# Substitutions in a minibinder directed at a bacterial antibiotic biosynthesis monooxygenase

A proline, its side chain closed into a rigid nonpolar ring, marked the helical surface of a bacterial antibiotic biosynthesis monooxygenase against which an 89-residue minibinder was modelled. All structures and outcomes described here were computed predictions, and none was measured experimentally.

Target sequence: MSKVEHHSRNSEREVMLVISIQTIPGKGHEQIAAYEKLAPLVRAEQGCLQYDLHSVVGDENRFVLIERWASTEALATHDVTPHMIAADAHSPSFRVAPARVLQLVPDSLA

Starting binder: SEAERVIKKFKNKHVRERIRRLMREKGLTLKELETIYALSKLFGLNNLQIYYMLLQTVYYKQGFSKEEANEKFEKVKKEEIEPKEAEDR

Structure prediction before any mutation:
């Protein structure tokens, strides 16, 4: 064996999230400000590989958040951190609805 | 006590009483409370949002899923939090 394969169980495969966010009209800046406060805390979590907010061209109230996590376990731990609880408490104040989440896995890995 | 010094930083009396109950009965720790306070200031959380942090912290420690914890929060909000705020009007 030329590489270590014992770490390829399904719970340790990378998970990618694509999260669609729509803010209340005029509150896009609050999404950006909240992300700026939150991102350093998320990026310091074990297993966080990517945590990037993107604005949608031509719509100041729409965003896409791209997340990559080393495993489903890392993602599950992330969901219950104190800073995510605070962010979840806060986001309804500037979003029209809960964010829409697509959880993806690479289809080229088997 | 050290816990009371932190509890007194929360302005709402009903929030303070909830904290005392959760520390006494549900295992909310002083370190968790300090973290909740710091995050409440960072995000500028209102009282309802602070209740959310307190209760979800405890629910997740008890092993509830996010959906289960949210259902429990909505019940407490409707049955306990909202009535007590109405009493203070």
């Amino acid at each position: 064996m030329s590489k270590v394969e014992h770490h390829s169980r399904n719970s340790e495969r990378e998970v990618m999230l694509v999260i669609s966010i729509q803010t209340i009209p005029g509150k896009g800046h609050e999404q950006i400000a909240a992300y700026e406060k939150l991102a350093p805390l998320v990026r310091a979590e074990q297993g966080c590989l990517q945590y990037d907010l993107h604005s949608v061209v031509g719509d100041e109230n729409r965003f896409v958040l791209i997340e990559r996590w080393a495993s489903t376990e890392a993602l599950a731990t992330h969901d219950v951190t104190p800073h995510m609880i605070a962010a979840d408490a806060h986001s309804p104040s500037f979003r029209v609805a809960p964010a829409r989440v697509l959880q993806l896995v690479p289809d080229s890995l088997a | 006590s050290e816990a009371e010094r932190v509890i007194k930083k929360f302005k709402n009396k009903h929030v303070r009483e909830r904290i005392r109950r959760l520390m006494r009965e549900k295992g909310l720790t002083l370190k968790e409370l300090e973290t909740i306070y710091a995050l409440s200031k960072l995000f500028g959380l209102n009282n309802l949002q602070i209740y959310y942090m307190l209760l979800q912290t405890v629910y997740y420690k008890q092993g509830f899923s996010k959906e289960e914890a949210n259902e429990k929060f909505e019940k407490v909000k409707k049955e306990e939090i909202e009535p007590k705020e109405a009493e203070d009007r």

In the starting model, Thr35 of binder helix 3 lay against target Pro82, Leu39 against target Pro82, His83 and Ala86, and Phe43 against target Lys37, Leu38, Ala86 and His90. Binder helix 4 covered target Val80, Ile85, Ala86, Asp88 and Ala89. Each trial altered the best binder so far, termed the reference, and was compared with it.

## Trial 1: Tyr42, His43, Phe53 and Val60

Tyrosine in place of Leu42, histidine in place of Phe43, phenylalanine in place of Met53 and valine in place of Tyr60 were predicted to weaken binding greatly. All four original residues had touched the target, and the variant could not be placed reliably, so no single substitution could be blamed.

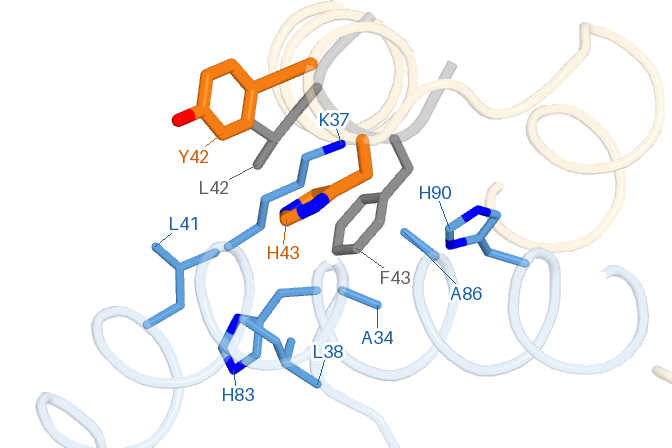
Histidine in place of Phe43 and tyrosine in place of Leu42, overlaid on the reference pose near target Lys37, Leu38 and His90, with old side chains gray, new ones orange and target residues blue. These views use one predicted model apiece and draw its polar contacts as dashes; the text counts only contacts that most of the models share.

## Trial 2: Asn39, Glu41, Leu53 and Phe60

With asparagine in place of Leu39, glutamate in place of Lys41, leucine in place of Met53 and phenylalanine in place of Tyr60, the design ranked far worse. Binder Lys41 had no stable partner, but the other three had covered the target between Val80 and Ala86. No dependable arrangement emerged to show which change mattered.

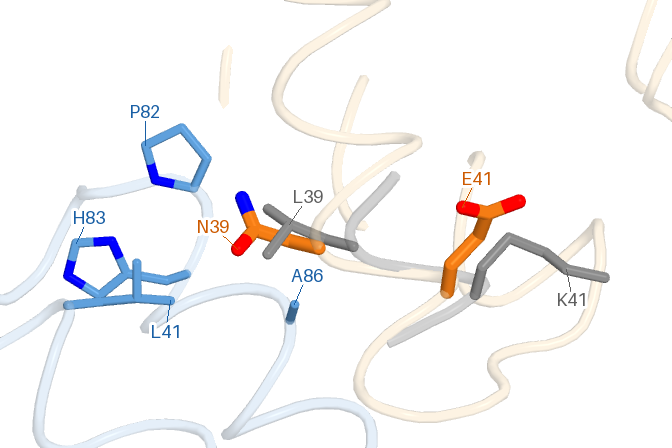
Asparagine in place of Leu39 and glutamate in place of Lys41, near target Pro82, His83 and Ala86.

## Trial 3: Ser14, Phe59, Phe81 and Glu86

Serine in place of His14, phenylalanine in place of both Tyr59 and Ile81, and glutamate in place of the binder's Ala86 were computed to be highly unfavorable. None of these positions had consistently touched the target, yet the binding mode became uncertain. The contacts did not explain this result.

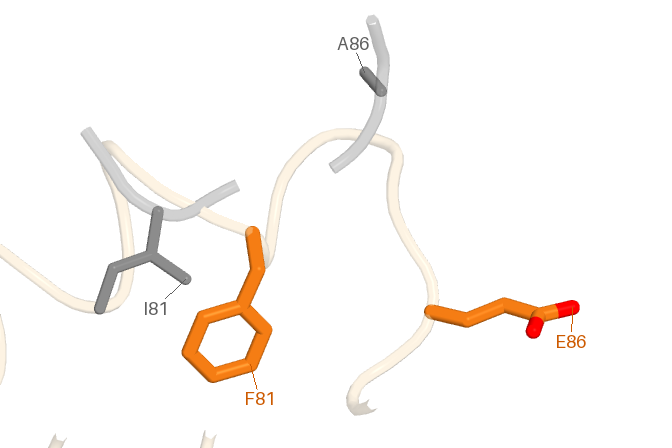
Phenylalanine in place of Ile81 and glutamate in place of binder Ala86, overlaid on the reference pose with no target residue nearby.

## Trial 4: Trp42, Ser43, Phe49 and Ile57

Tryptophan in place of Leu42, serine in place of Phe43, phenylalanine in place of Gln49 and isoleucine in place of Thr57 were predicted to be very harmful. No reliable complex was obtained. Losing the Phe43 ring may have contributed, as may losing the hydrogen bond from Gln49 to the backbone of target Ala89.

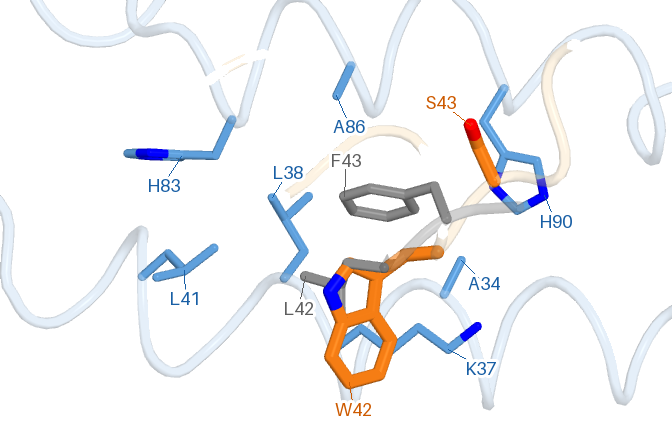
Serine in place of Phe43 and tryptophan in place of Leu42, overlaid on the reference pose near target Lys37, Leu38 and His90.

## Trial 5: Ser39, Ala43, Met49 and Met60

Serine in place of Leu39, alanine in place of Phe43 and methionine in place of both Gln49 and Tyr60 were predicted to impair binding severely. The binder's placement was unresolved. Shortening the two nonpolar side chains on helix 3 plausibly removed much of the packing around target Ala86.

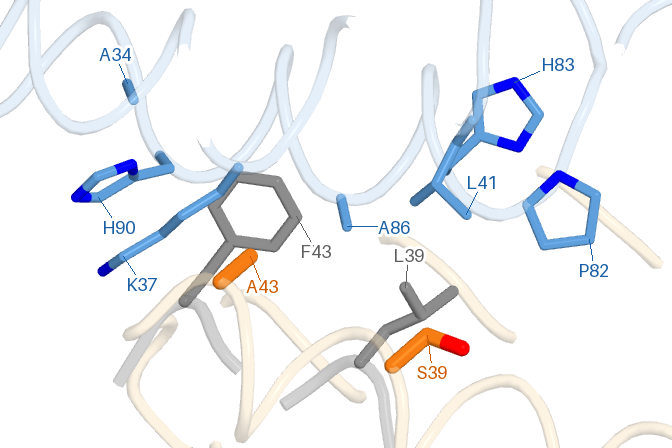
Alanine in place of Phe43 and serine in place of Leu39, overlaid on the reference pose near target Pro82, Ala86 and His90.

## Trial 6: Asn52 and Phe57

The variant with asparagine in place of Tyr52 and phenylalanine in place of Thr57 ranked far worse. Tyr52 had spanned target Ile85, Asp88 and Ala89, whereas asparagine only grazed Ala89. Phe57 reached target Pro82 and binder Phe43 gained target Ala87, but these additions apparently could not replace the broad tyrosine contact.

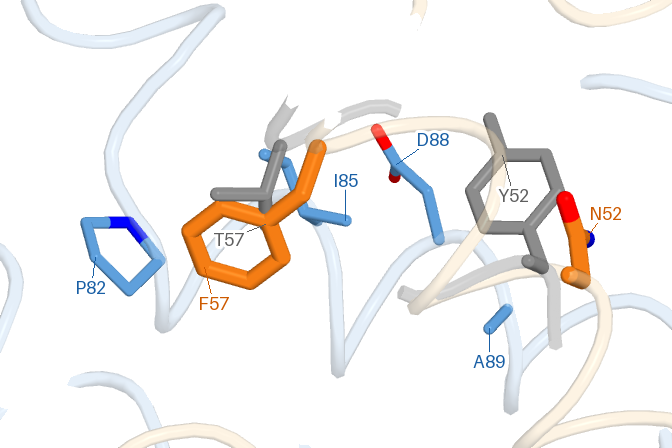
Asparagine in place of Tyr52 and phenylalanine in place of Thr57, near target Pro82, Ile85, Asp88 and Ala89.

## Trial 7: Val39, Arg42, Lys49 and Ile57

Valine in place of Leu39, arginine in place of Leu42, lysine in place of Gln49 and isoleucine in place of Thr57 were computed to be strongly unfavorable. Leu42 had formed a backbone hydrogen bond with target Lys37, so arginine may have brought like charges together, although the model was too uncertain to show this.

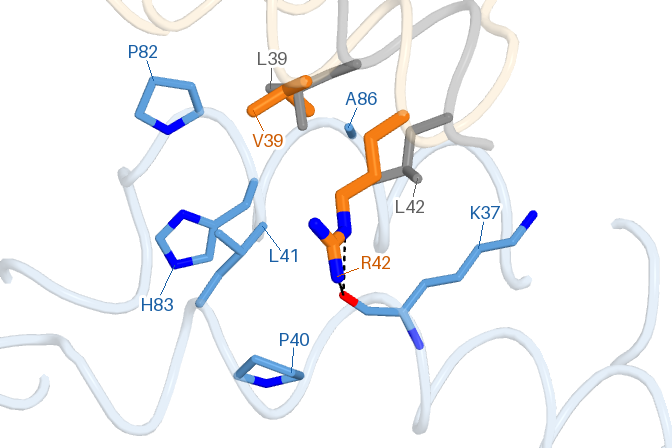
Valine in place of Leu39 and arginine in place of Leu42, near target Lys37, Pro82 and His83.

## Trial 8: Arg39, Arg43, Leu52 and Glu60

Arginine in place of both Leu39 and Phe43, leucine in place of Tyr52 and glutamate in place of Tyr60 were predicted to weaken binding sharply. The variant found no well-defined position. Three packing residues had become charged, and burying charges against a largely nonpolar surface was probably costly.

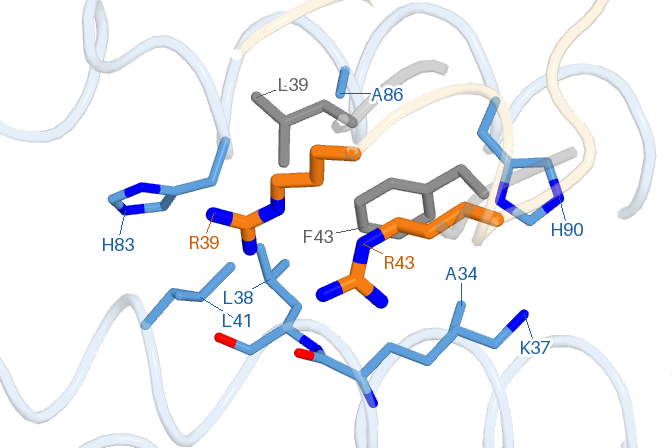
Arginine in place of Phe43 and Leu39, overlaid on the reference pose near target Lys37, His83 and Ala86.

## Trial 9: Tyr18 and Asn39

Tyrosine in place of Arg18 and asparagine in place of Leu39 were predicted to improve binding greatly, and both entered the new reference. Asn39 kept only target Ala86 of leucine's three partners, while binder Leu45 gained target Ala86 and binder Met53 gained target Pro82. Position 18, in helix 2, had no lasting target contact before or after. The interface may have settled differently, but neither substitution could be credited alone.

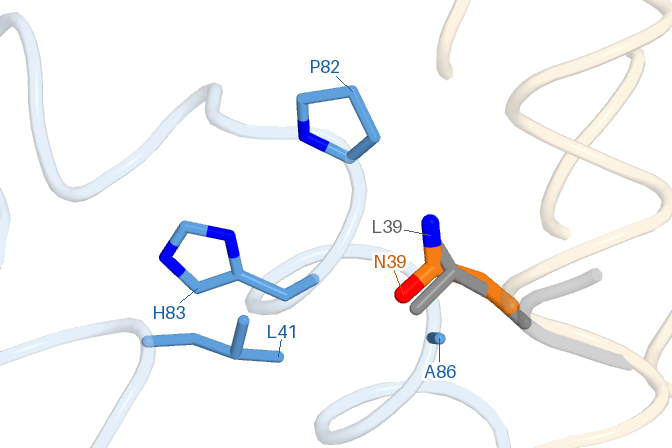
Asparagine in place of Leu39, near target Pro82, His83 and Ala86.

## Trial 10: Tyr45 and Tyr66

With tyrosine in place of both Leu45 and Lys66, the design ranked far worse. Leu45, in a loop, had rested against target Ala86 and His90, and Lys66, in helix 5, had formed a salt bridge with target Asp88. Crowding or loss of that charge pair could explain why no convincing complex emerged.

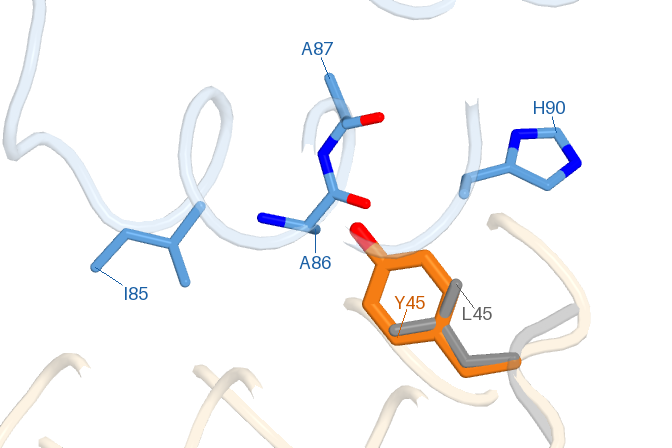
Tyrosine in place of Leu45, overlaid on the reference pose near target Ala86 and His90.

## Trial 11: Val52 and Phe60

Valine in place of Tyr52 and phenylalanine in place of Tyr60 were predicted to be harmful. Phe60 preserved the contacts with target Val80 and Ile85, whereas Val52 retained target Ala89 but lost Ile85 and Asp88. The shorter reach of valine was the likelier cause, though it was not tested separately.

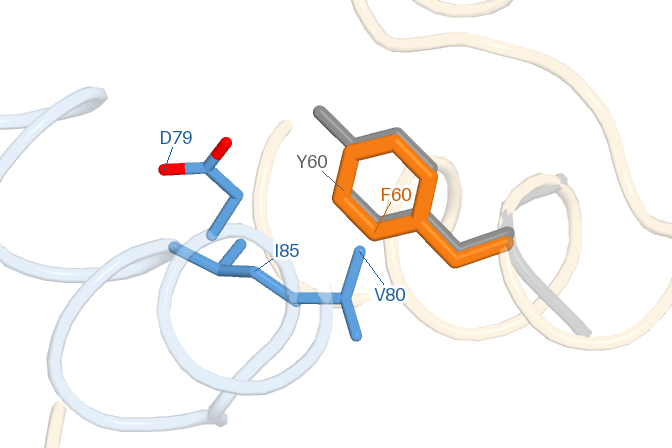
Phenylalanine in place of Tyr60, near target Asp79, Val80 and Ile85.

## Trial 12: Asp39, Gly45, Phe52 and Lys60

Aspartate in place of Asn39, glycine in place of Leu45, phenylalanine in place of Tyr52 and lysine in place of Tyr60 were predicted to impair binding heavily. Gly45 gave up target Ala86 and His90, and Phe52 lost target Ile85. Elsewhere, binder Gln49 lost its hydrogen bond and Met53 left target Pro82. These losses seemingly outweighed a new hydrogen bond from Lys60 to the backbone of target Asp79.

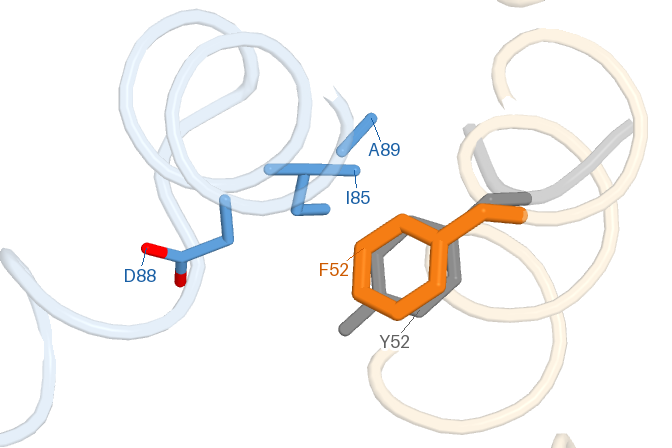
Phenylalanine in place of Tyr52, near target Ile85, Asp88 and Ala89.

## Trial 13: Ser39, Lys42, Leu43 and Asp66

Serine in place of Asn39, lysine in place of Leu42, leucine in place of Phe43 and aspartate in place of Lys66 were computed to be very unfavorable. The geometry was unreliable, but repulsion was possible at two points: between Lys42 and target Lys37, and between Asp66 and target Asp88.

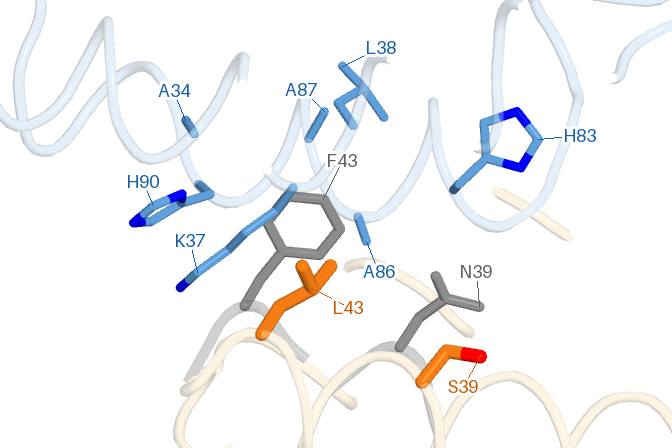
Leucine in place of Phe43 and serine in place of Asn39, overlaid on the reference pose near target Leu38, His83 and Ala86.

## Trial 14: Leu39, Leu53, Phe60 and Leu84

Leucine in place of Asn39, Met53 and Lys84, together with phenylalanine in place of Tyr60, ranked far worse. Leu39 recovered target Pro82 and His83, but Leu53 lacked methionine's contact with that proline, and binder Leu45 lost target Ala86. Phe60 kept its partners, and position 84 still had none. These modest shifts did not clearly account for so large a decline.

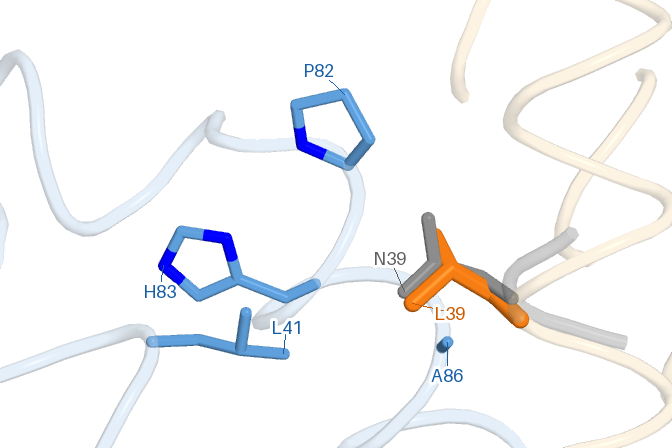
Leucine in place of Asn39, near target Pro82, His83 and Ala86.

## Trial 15: Ala42, Asp43, Glu52 and Gln53

Alanine in place of Leu42, aspartate in place of Phe43, glutamate in place of Tyr52 and glutamine in place of Met53 were predicted to be highly harmful. No trustworthy placement remained. Side chains that had covered target Leu38, Ile85 and Ala86 became charged or polar, probably a poor match for those hydrocarbon groups.

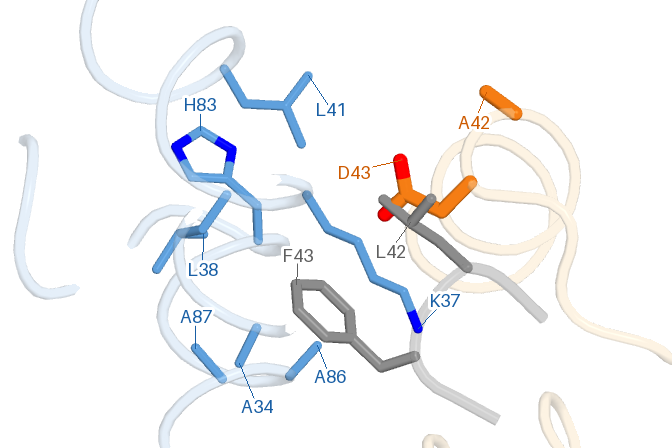
Aspartate in place of Phe43 and alanine in place of Leu42, overlaid on the reference pose near target Lys37, Leu38 and Ala86.

## Trial 16: Glu38, Leu39, Phe53 and Met56

Glutamate in place of Ala38, leucine in place of Asn39, phenylalanine in place of Met53 and methionine in place of Gln56 were predicted to strengthen binding, and all were retained. Leu39 exchanged target Ala86 for Pro82 and His83, while Phe53 kept target Pro82, Ile85 and Ala86. Glu38 had no stable partner, and Met56 only brushed target Ile85, against which glutamine had packed. Unlike in trial 14, positions 39 and 53 both met the proline, which may have helped, although no substitution was isolated.

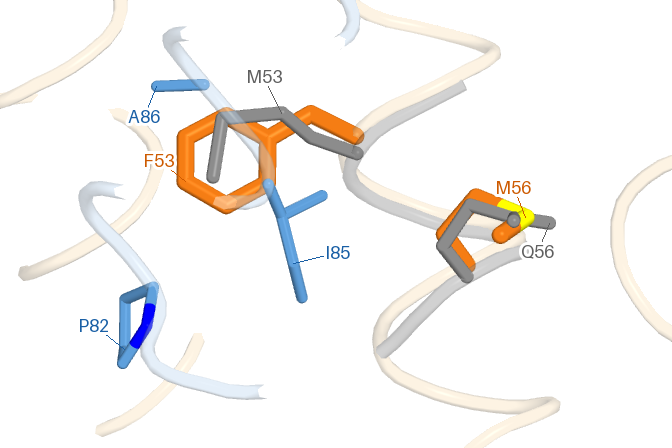
Phenylalanine in place of Met53 and methionine in place of Gln56, near target Pro82, Ile85 and Ala86.

## The resulting design

Trial 16 gave the best design overall, which ranked far better than the start and had a confidently predicted interface. It differed from the start by Tyr18, Glu38, Phe53 and Met56.

Final binder: SEAERVIKKFKNKHVREYIRRLMREKGLTLKELETIYELSKLFGLNNLQIYYFLLMTVYYKQGFSKEEANEKFEKVKKEEIEPKEAEDR

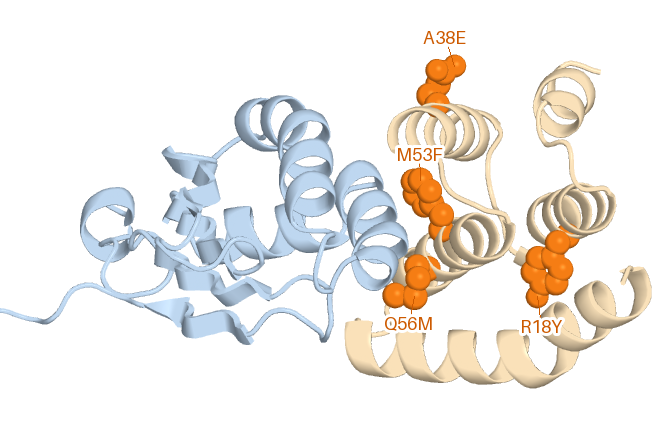
The final complex, with the target pale blue, the binder pale orange and side chains that differ from the start as orange spheres.

The predictions favored broad nonpolar coverage of the target's helices by four aromatic binder residues: Phe43 against target Lys37, Leu38, Ala86 and His90; Tyr52 across target Ile85, Asp88 and Ala89; Phe53 over target Pro82, Ile85 and Ala86; and Tyr60 on target Val80 and Ile85. Binder Thr35, Leu39 and Leu45 completed this surface, although asparagine at 39 and methionine at 53 also appeared in an improved design. Three polar links accompanied the packing: the backbone hydrogen bond of Leu42 with target Lys37, the bond from Gln49 to the backbone of target Ala89, and the salt bridge from Lys66 to target Asp88.

The predictions disfavored variants that shrank the aromatic side chains, put charges at packing positions, placed a positive side chain at 42 or removed the one at 66. Because every trial combined substitutions, these preferences remained inferences about individual positions.